Nanobody mutations at the interface with Lrrc15_0

The target is the Lrrc15_0 protein from Braconidae, or possibly one domain of it: MSSVWALGLLFFVKSIEIVQSRCSKSQYESGPGYWLKCSNGTIADVSNEEGLSAITMLNSNMKYISANSFIKHRGTLIVLNLQNCEISDVHPLTFSIFPKLKKLSLSHNKLQHLSNSWFADTPNLEQLDFTYNQIETIQTDFFKRIPSLRLLSLDGNHLNCLNPKELEPLGSLAKIRILENPLSLLCRQKVKITF

The binder is a nanobody (VHH), which starts as: QVQLQESGGGLVQAGGSLRLSCAASGSLSNIDSVGWYRQAPGKEREFVAAIDIFDDIKYADSVKGRFTISRDNAKNTVYLQMNSLKPEDTAVYYCAVSELFSAEFDYWGQGTQVTVSS

Computed backbone of the complex, before any changes:
């Protein structure tokens, strides 16, 4: 009689559905700001939040971004990470309204060209990641717009060369990663590659 | 995958010193910051100190002037020199690592006990 109850409990398979929100919000460092991290999210997820100092969007179809995409957080945003978001186009001045922006990653997107129109007044921008895009060209004077940069990652793109004269605004302290690009033999001899 | 190994904890008299070590191994190319946190019994984990890949350093107010964080890149090791220790510094000390473009510490060590006797 009691063994039937024990067998019934063993065969009672309860499907526990663990429903994860596509976004989570947590405190950014020990400061007053917040970090929003979304997977398969939207711009509305960002616009509906307050006080964001960091935004991470993973696998979130965005195709195009502009300054309006994140404008609500222009006074607080320090970190912007848009990874694998299908981004193929960045509107002029998209990143020019974020005076506190320090870290920008657009890794695993579909960018083909880096435009000098994206930045205007980003005095704190130190880390810039374009890893695993389709970048073929970098517009003249692009690096003049971001002179405080200390880390640039261009790994896994379609670049033939980086003109050393265009890199002069970055100074000697900047670290540049450019592995997995089809650099010409002559250009490889002139470009210092840092891991 | 990053693995972190803390060492250097132990028992010390108030006013004494200890040096903690955090050795990192595994895939280290994406590390931004290495930090120390501590947790006393019945309290929440709290920030102590951190150093980033550019040698920029932050300290909690409670340890400024007494603790010094440093790094030896050849050994992939971060140190916390703890001077003028107080009974209030008694805690488990954790090493933690933040990746580039992350807003949090992504990997944690198992912790090392520091006990300061009065």
């Amino acid at each position: 009689m009691s063994s039937v109850w024990a067998l019934g409990l063993l065969f009672f398979v309860k499907s526990i559905e663990i429903v994860q929100s596509r976004c989570s919000k947590s405190q950014y460092e020990s400061g007053p700001g917040y970090w929003l991290k979304c997977s398969n999210g939207t711009i509305a997820d960002v616009s509906n939040e307050e006080g964001l100092s960091a935004i991470t969007m993973l696998n979130s179809n965005m195709k195009y971004i502009s300054a309006n995409s994140f404008i609500k957080h222009r006074g607080t945003l320090i970190v912007l990470n848009l990874q694998n978001c299908e981004i193929s186009d960045v509107h002029p001045l998209t990143f020019s309204i974020f005076p506190k922006l320090k870290k920008l990653s657009l890794s695993h997107n579909k960018l083909q060209h880096l435009s000098n129109s994206w930045f205007a007044d980003t005095p704190n921008l130190e880390q810039l990641d374009f890893t695993y895009n389709q970048i073929e060209t970098i517009q003249t004077d692009f690096f003049k717009r971001i002179p405080s940069l200390r880390l640039l990652s261009l790994d896994g793109n379609h670049l033939n060369c980086l003109n050393p004269k265009e890199l002069e605004p970055l100074g000697s302290l900047a670290k540049i990663r450019i592995l997995e690009n089809p650099l010409s033999l002559l250009c490889r001899q002139k470009v210092k590659i840092t891991f | 995958q990053v693995q972190l190994q803390e060492s250097g904890g132990g028992l010390v008299q108030a006013g004494g010193s200890l040096r903690l070590s955090c050795a990192a191994s595994g895939s280290l190319s994406n590390i931004d910051s290495v930090g120390w946190y501590r947790q006393a019994p019945g309290k929440e984990r709290e920030f102590v100190a951190a150093i980033d890949i550019f040698d920029d350093i932050k300290y909690a107010d409670s340890v400024k002037g007494r603790f010094t964080i440093s790094r030896d890149n050849a050994k992939n090791t971060v140190y916390l020199q703890m001077n003028s220790l107080k009974p209030e510094d008694t805690a488990v000390y954790y090493c933690a690592v933040s990746e580039l473009f992350s807003a949090e510490f992504d990997y944690w060590g198992q912790g090392t006990q520091v006990t300061v006797s009065s």

The site lies mostly on strands of the target, which supply S26, Q27, W35, T56, V79, N81, K103, L104, S105, Q127, D129, L151, K175 and R177, while loops add Y28, E29, R150, D155 and L179. All structures and effects here come from a prediction model, not from measurement, and real binding may differ. Residues are numbered straight along each chain, with no antibody numbering scheme.

In the starting complex, the nanobody's CDR1 holds target R177 through the backbone of S29 and target K103 through a salt bridge from D32. In CDR2, F54 rests on target Q127 and R150, D56 pairs with target R150 while sitting near the like charge of target E126, and K58 pairs with target E29. In CDR3, L100 touches target L151, F101 lies across target K103, L104, S105, Q127, L128 and D129, and A103 and E104 meet target W35, with A103 also touching target Y28. Every mutation is in the nanobody, and each mutant is compared with the parent sequence, meaning the best design up to that point.

The first mutant combines L100Y and F101T in CDR3 and is predicted to destabilize the complex. The model cannot place it with confidence, so there are no new contacts to read. Tyrosine is bulkier than the leucine that touches target L151, and threonine is too short to cover what the phenylalanine covers. Either could be responsible.

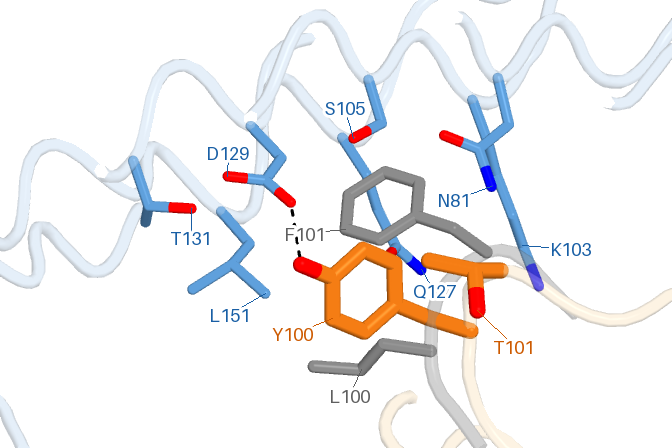
L100Y and F101T near target K103, Q127, D129 and L151, with old side chains in gray, new ones in orange and target residues in blue. Here and below, any dashes link polar atoms that lie close in one sampled model; a bond that most other predictions lack is treated as absent in the text.

F101W on its own is less likely to bind, by the model, and again no reliable pose emerges. Tryptophan keeps the aromatic character but adds a second ring. I would infer that the surface around target L104, S105 and Q127 suits the size and shape of phenylalanine, and that being aromatic is not enough.

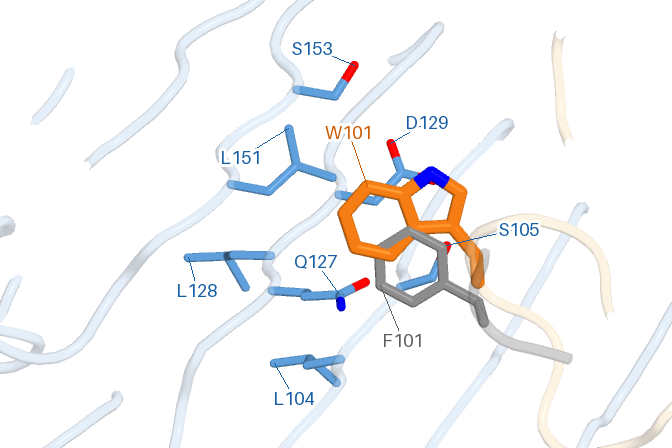
F101W beside target L104, S105, Q127, L128 and D129.

Together, S29G, D56H and F101Y are predicted to destabilize the complex. The docking is too uncertain to interpret. Glycine could keep the backbone hydrogen bond to target R177 but makes CDR1 more flexible, histidine removes the negative charge that pairs with target R150, and tyrosine adds a hydroxyl to a ring already lying against the target. Their effects cannot be separated.

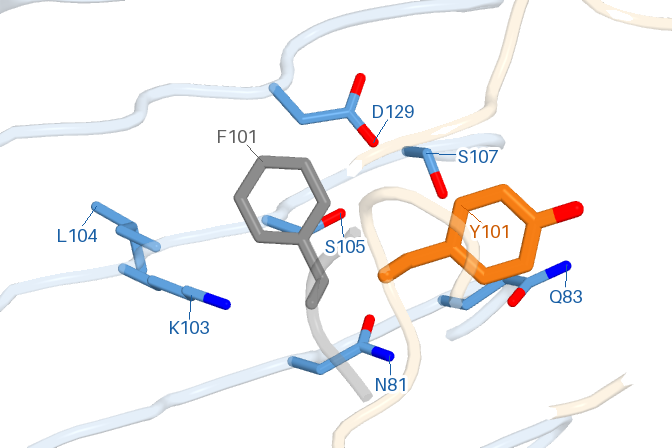
F101Y among target N81, K103, S105 and D129.

Next come F54W, F101N and A103D, which make binding less likely, by the model. This mutant has no dependable pose either. It enlarges the CDR2 ring on target Q127 and R150, replaces the CDR3 ring with a small amide, and puts a charge where alanine meets target Y28 and W35. Lost nonpolar packing is one plausible explanation.

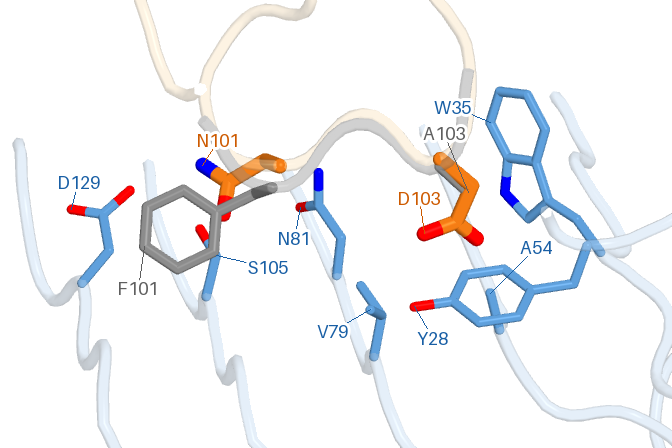
F101N and A103D laid onto the parent's pose, near target Y28, W35, N81 and S105.

Pairing F54W with F101Q is also predicted to destabilize the complex, and where the nanobody would sit is unclear. Glutamine reaches farther than asparagine, but it is flexible and polar and offers no broad nonpolar face. Since F54W comes along again, position 101 cannot take all the blame.

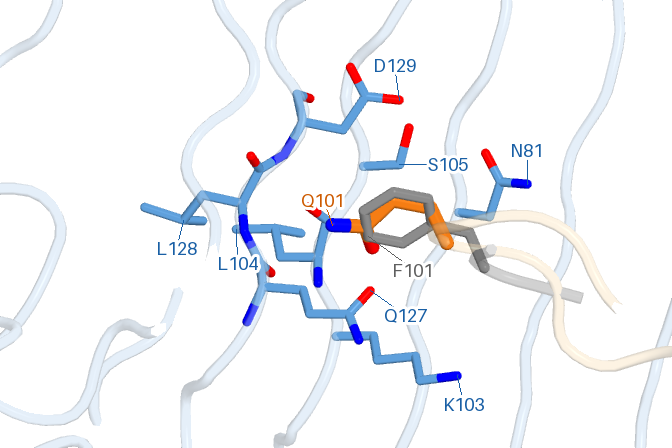
F101Q next to target K103, L104, S105, Q127 and D129.

The mutant carrying F54Q, F101D and E104I is less likely to bind, by the model. No trustworthy arrangement is found. Both interface phenylalanines are gone, and the neighbor of target W35 changes as well. In the parent's pose, the new aspartate would also sit near target D129, where the two negative charges could repel.

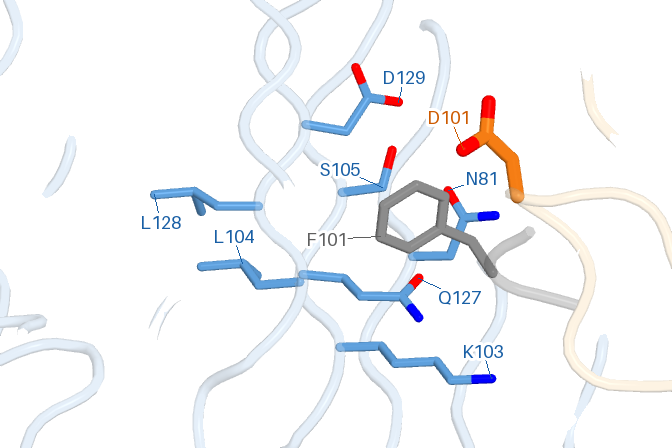
F101D laid onto the parent's pose, with target K103, S105, Q127 and D129.

With D32W, L100P and E104W, the prediction is a less stable complex. The pose is again unresolved, so only general chemistry can guide us. Tryptophan at 32 cannot make the salt bridge to target K103, proline at 100 constrains the CDR3 backbone, and tryptophan at 104 needs more room beside target W35. The starting design is still the parent sequence.

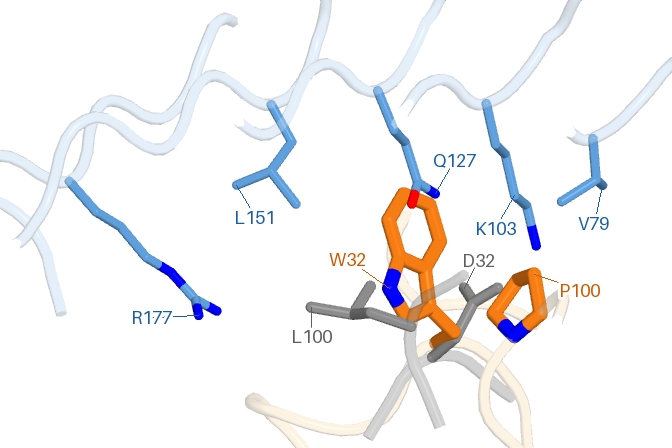
D32W and L100P laid onto the parent's pose, near target K103, Q127 and L151.

S29R, a single mutation in CDR1, is predicted to stabilize the complex. The serine contributes a backbone hydrogen bond to target R177. Arginine keeps that bond, lays its side chain along R177 and reaches target D155 to form a salt bridge. This brings two positive charges close together, but arginines can stack, and the nearby aspartate probably offsets the repulsion. S29R is carried into the parent sequence.

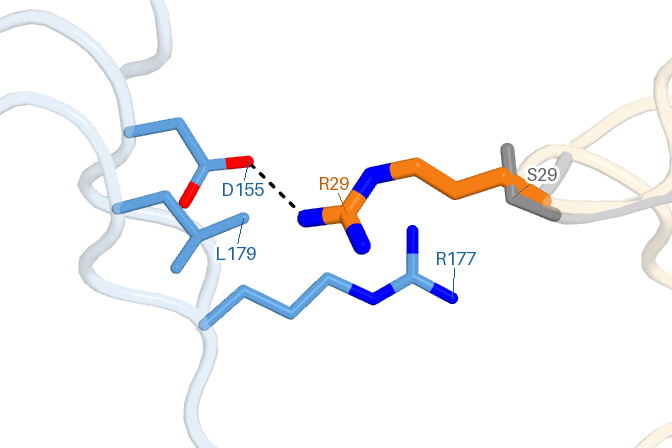
S29R with target D155, R177 and L179.

S102E in CDR3 leaves the predicted stability essentially unchanged. The serine only grazes target W35, whereas the glutamate hydrogen bonds to target N81 and makes a backbone hydrogen bond to target K103. Elsewhere, nanobody N30 gains a hydrogen bond to target R177, and nanobody D32 and the F101 backbone bond to target Q127. However, nanobody F54 loses its packing on target Q127 and L151, and F101 loses its packing on target K103. The polar gains seem to be paid for in ring contacts, and the mutation is not kept.

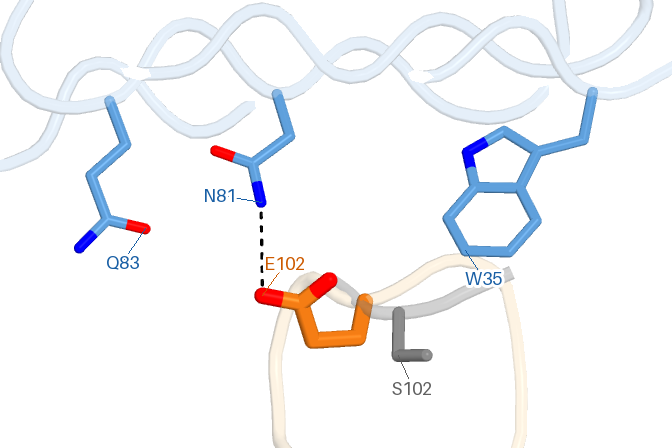
S102E near target W35, N81 and Q83.

The combination of N30R, D32E and I53L is more likely to bind, by the model. In CDR1, position 30 goes from brushing target R177 to forming a salt bridge with target D129. The longer acid at 32 keeps the salt bridge to target K103 and adds a hydrogen bond to target Q127. In CDR2, isoleucine 53 is only loosely in touch with target L151 and K175, while leucine settles against K175, presumably along its nonpolar stem. Each mutation improves a contact, so none can be singled out, and all three join the parent sequence.

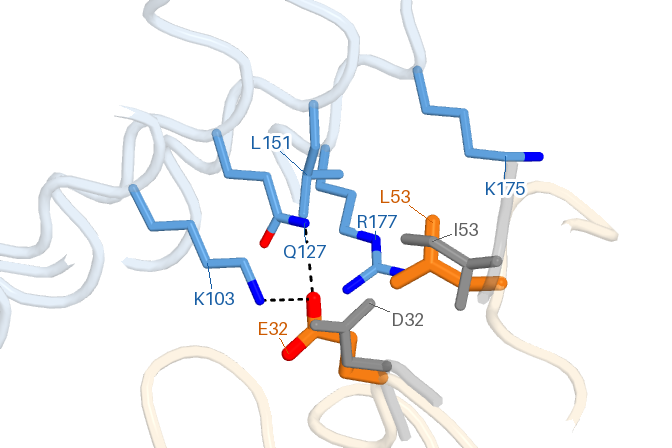
D32E and I53L with target K103, Q127, L151 and K175.

E32S is predicted to destabilize the complex. Serine is short and neutral, so both the salt bridge to target K103 and the hydrogen bond to target Q127 disappear, leaving only a faint contact with the lysine. As a single mutation, it is good evidence that the glutamate contributes, although it does not separate charge from reach.

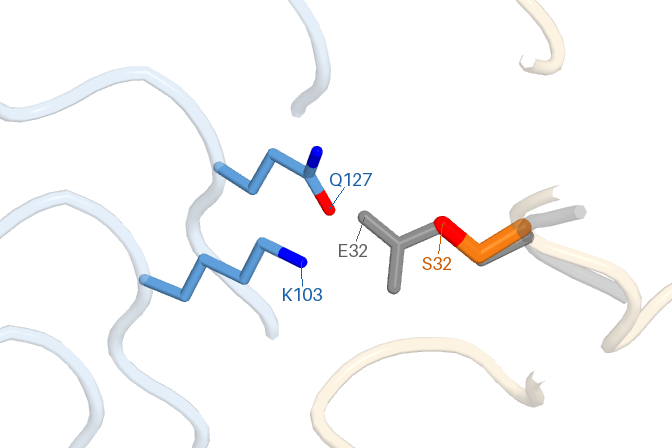
E32S facing target K103 and Q127.

Making F101Y and E104Y together lowers the likelihood of binding, by the model. Tyrosine 101 touches the same target residues that phenylalanine does in this parent (N81, K103, L104, S105, Q127 and D129), and position 104 still rests on target W35. The contacts therefore do not explain the result. Burying a hydroxyl without a partner could be costly, but that is a guess.

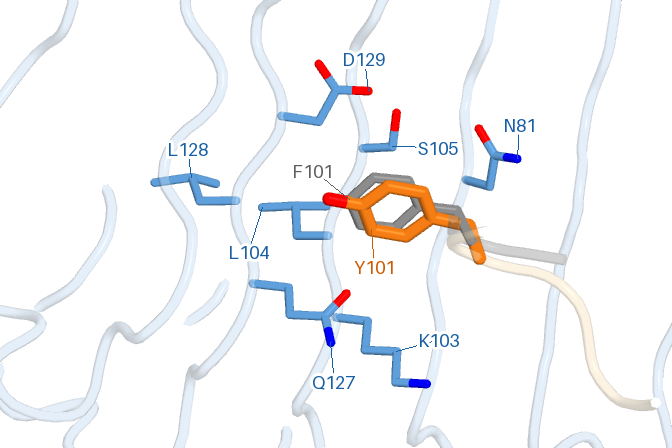
F101Y against target N81, K103, S105, Q127 and D129.

L100R, F101D and S102N, three neighboring mutations in CDR3, are predicted to destabilize the complex severely. The model no longer settles on a pose. The nonpolar pair that covers target L151 and the surface from target N81 to D129 becomes a charged pair, with a further change at 102. Charged groups are costly to take out of water, which probably makes them poor substitutes here.

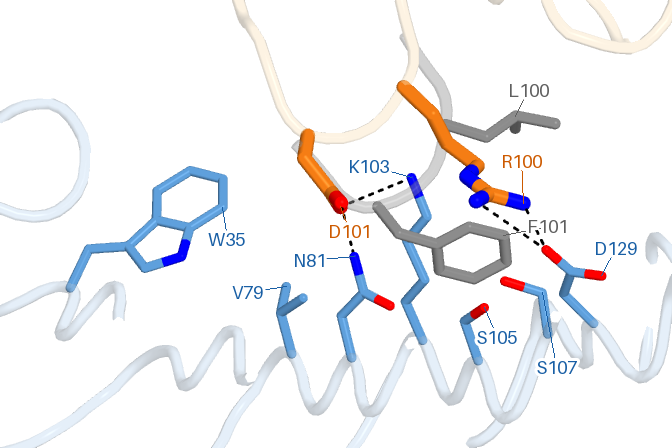
L100R and F101D near target W35, N81, K103 and D129.

Tested alone, F54W is less likely to bind, by the model. Tryptophan keeps the phenylalanine's contacts with target Q127, R150, L151 and K175, and even adds a hydrogen bond to the backbone of R150. But other parts of the interface shift. Nanobody R29 stops packing against target R177, and nanobody F101 trades target N81 for L128 and L151. The larger ring may be nudging the whole nanobody, at a cost that the new bond does not repay.

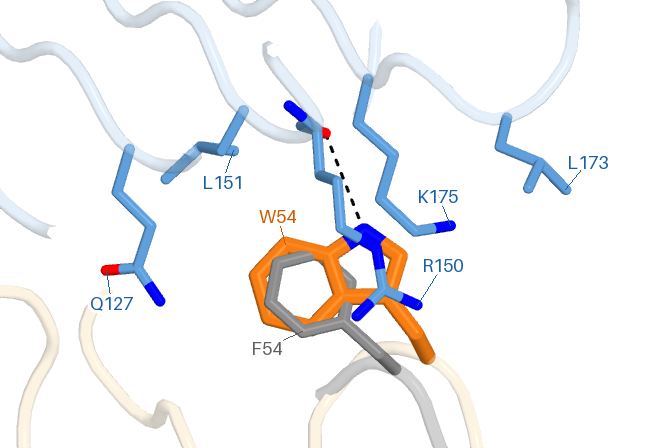
F54W among target Q127, R150, L151 and K175.

For R30K with L53V, the model predicts a strongly destabilized complex. Lysine 30 keeps the positive charge but has no lasting target contact, so the salt bridge to target D129 is lost. Valine 53 is shorter than leucine and merely skims target K175 and R177. Both substitutions look conservative, yet both appear to cost reach, and their shares of the loss are unknown.

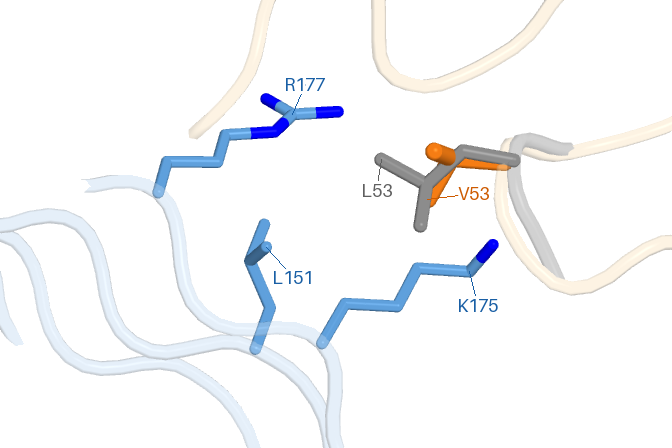
L53V near target L151, K175 and R177.

R29K is predicted to destabilize the complex. The backbone hydrogen bond to target R177 survives, but the salt bridge to target D155 goes, along with the packing on target R177 and L179. Lysine thus makes only the contact that serine makes in the starting design. This suggests that the site rewards arginine's long, flat guanidinium-tipped side chain, beyond its charge.

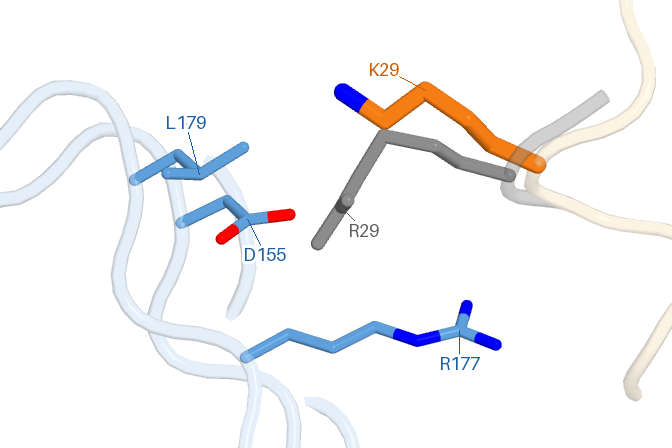
R29K beside target D155, R177 and L179.

The mutant with L28T and A103N is more likely to bind, by the model. Position 28 in CDR1 makes no stable target contact before or after. In CDR3, alanine 103 simply rests on target Y28 and W35. Asparagine hydrogen bonds to target S26 and to the backbone of target Q27 and E29, and packs against E29 and W35. Its amide can both donate and accept hydrogen bonds, which suits exposed backbone. Meanwhile, nanobody F101 loses contact with target Q127, and nanobody E104 with target W35. A103N is the more obvious explanation, but L28T could help by shaping CDR1, and neither is tested alone. Both are kept.

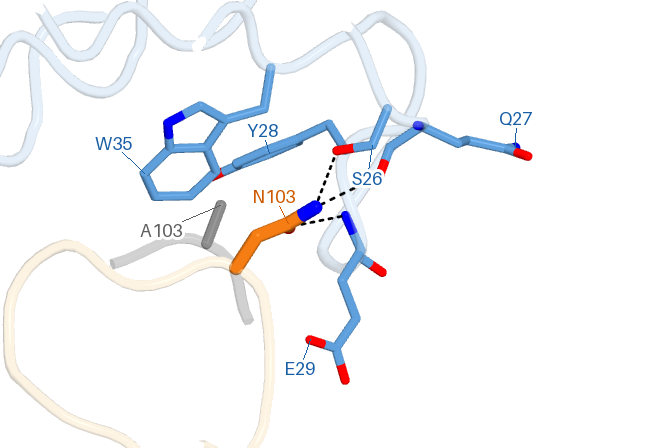
A103N with target S26, Q27, Y28, E29 and W35.

That mutant is the best design overall, with L28T, S29R, N30R, D32E, I53L and A103N relative to the start. It is predicted to be far more likely to bind than the starting nanobody, although the model is only moderately confident in the interface.

The final sequence is: QVQLQESGGGLVQAGGSLRLSCAASGSTRRIESVGWYRQAPGKEREFVAAIDLFDDIKYADSVKGRFTISRDNAKNTVYLQMNSLKPEDTAVYYCAVSELFSNEFDYWGQGTQVTVSS

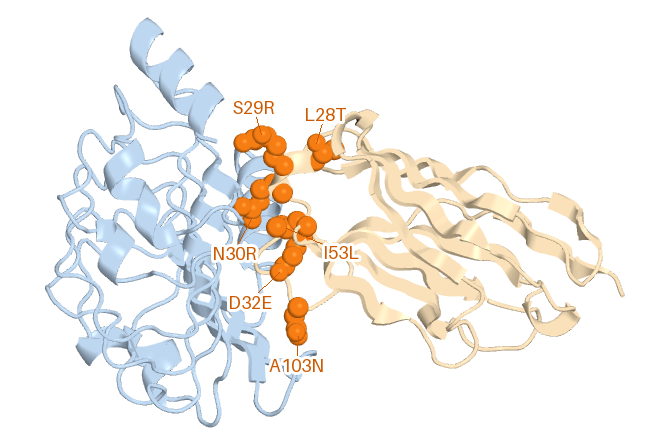
The whole final complex, with the target in pale blue, the nanobody in pale orange and the side chains that differ from the start as orange spheres.

For this target, the predictions favor nonpolar packing supported by polar side chains that reach specific partners. The packing comes from nanobody F101 on the strands around target N81, K103, S105 and D129, F54 on target Q127, R150, L151 and K175, L100 on target L151, and L53 on target K175. Among the polar positions, the best evidence is for arginine at 29, reaching target D155, and glutamate at 32, reaching target K103 and Q127. Asparagine at 103 appears to suit the target's S26 to E29 stretch, and aspartate at 56 retains its salt bridge to target R150. Arginine at 30 is favored only as part of a group, and its bridge to target D129 is not among the final design's main contacts.

The predictions argue against tryptophan at 54 or 101, lysine at 29 and serine at 32. Every mutant that replaces F101 fares worse, though only tryptophan is tested alone, and the mutants that replace L100 or shorten 30 and 53 together also lose ground. Extra hydrogen bonds bring no predicted benefit in S102E or F54W, where packing is lost elsewhere, so judge each new contact by what happens to the rest of the interface.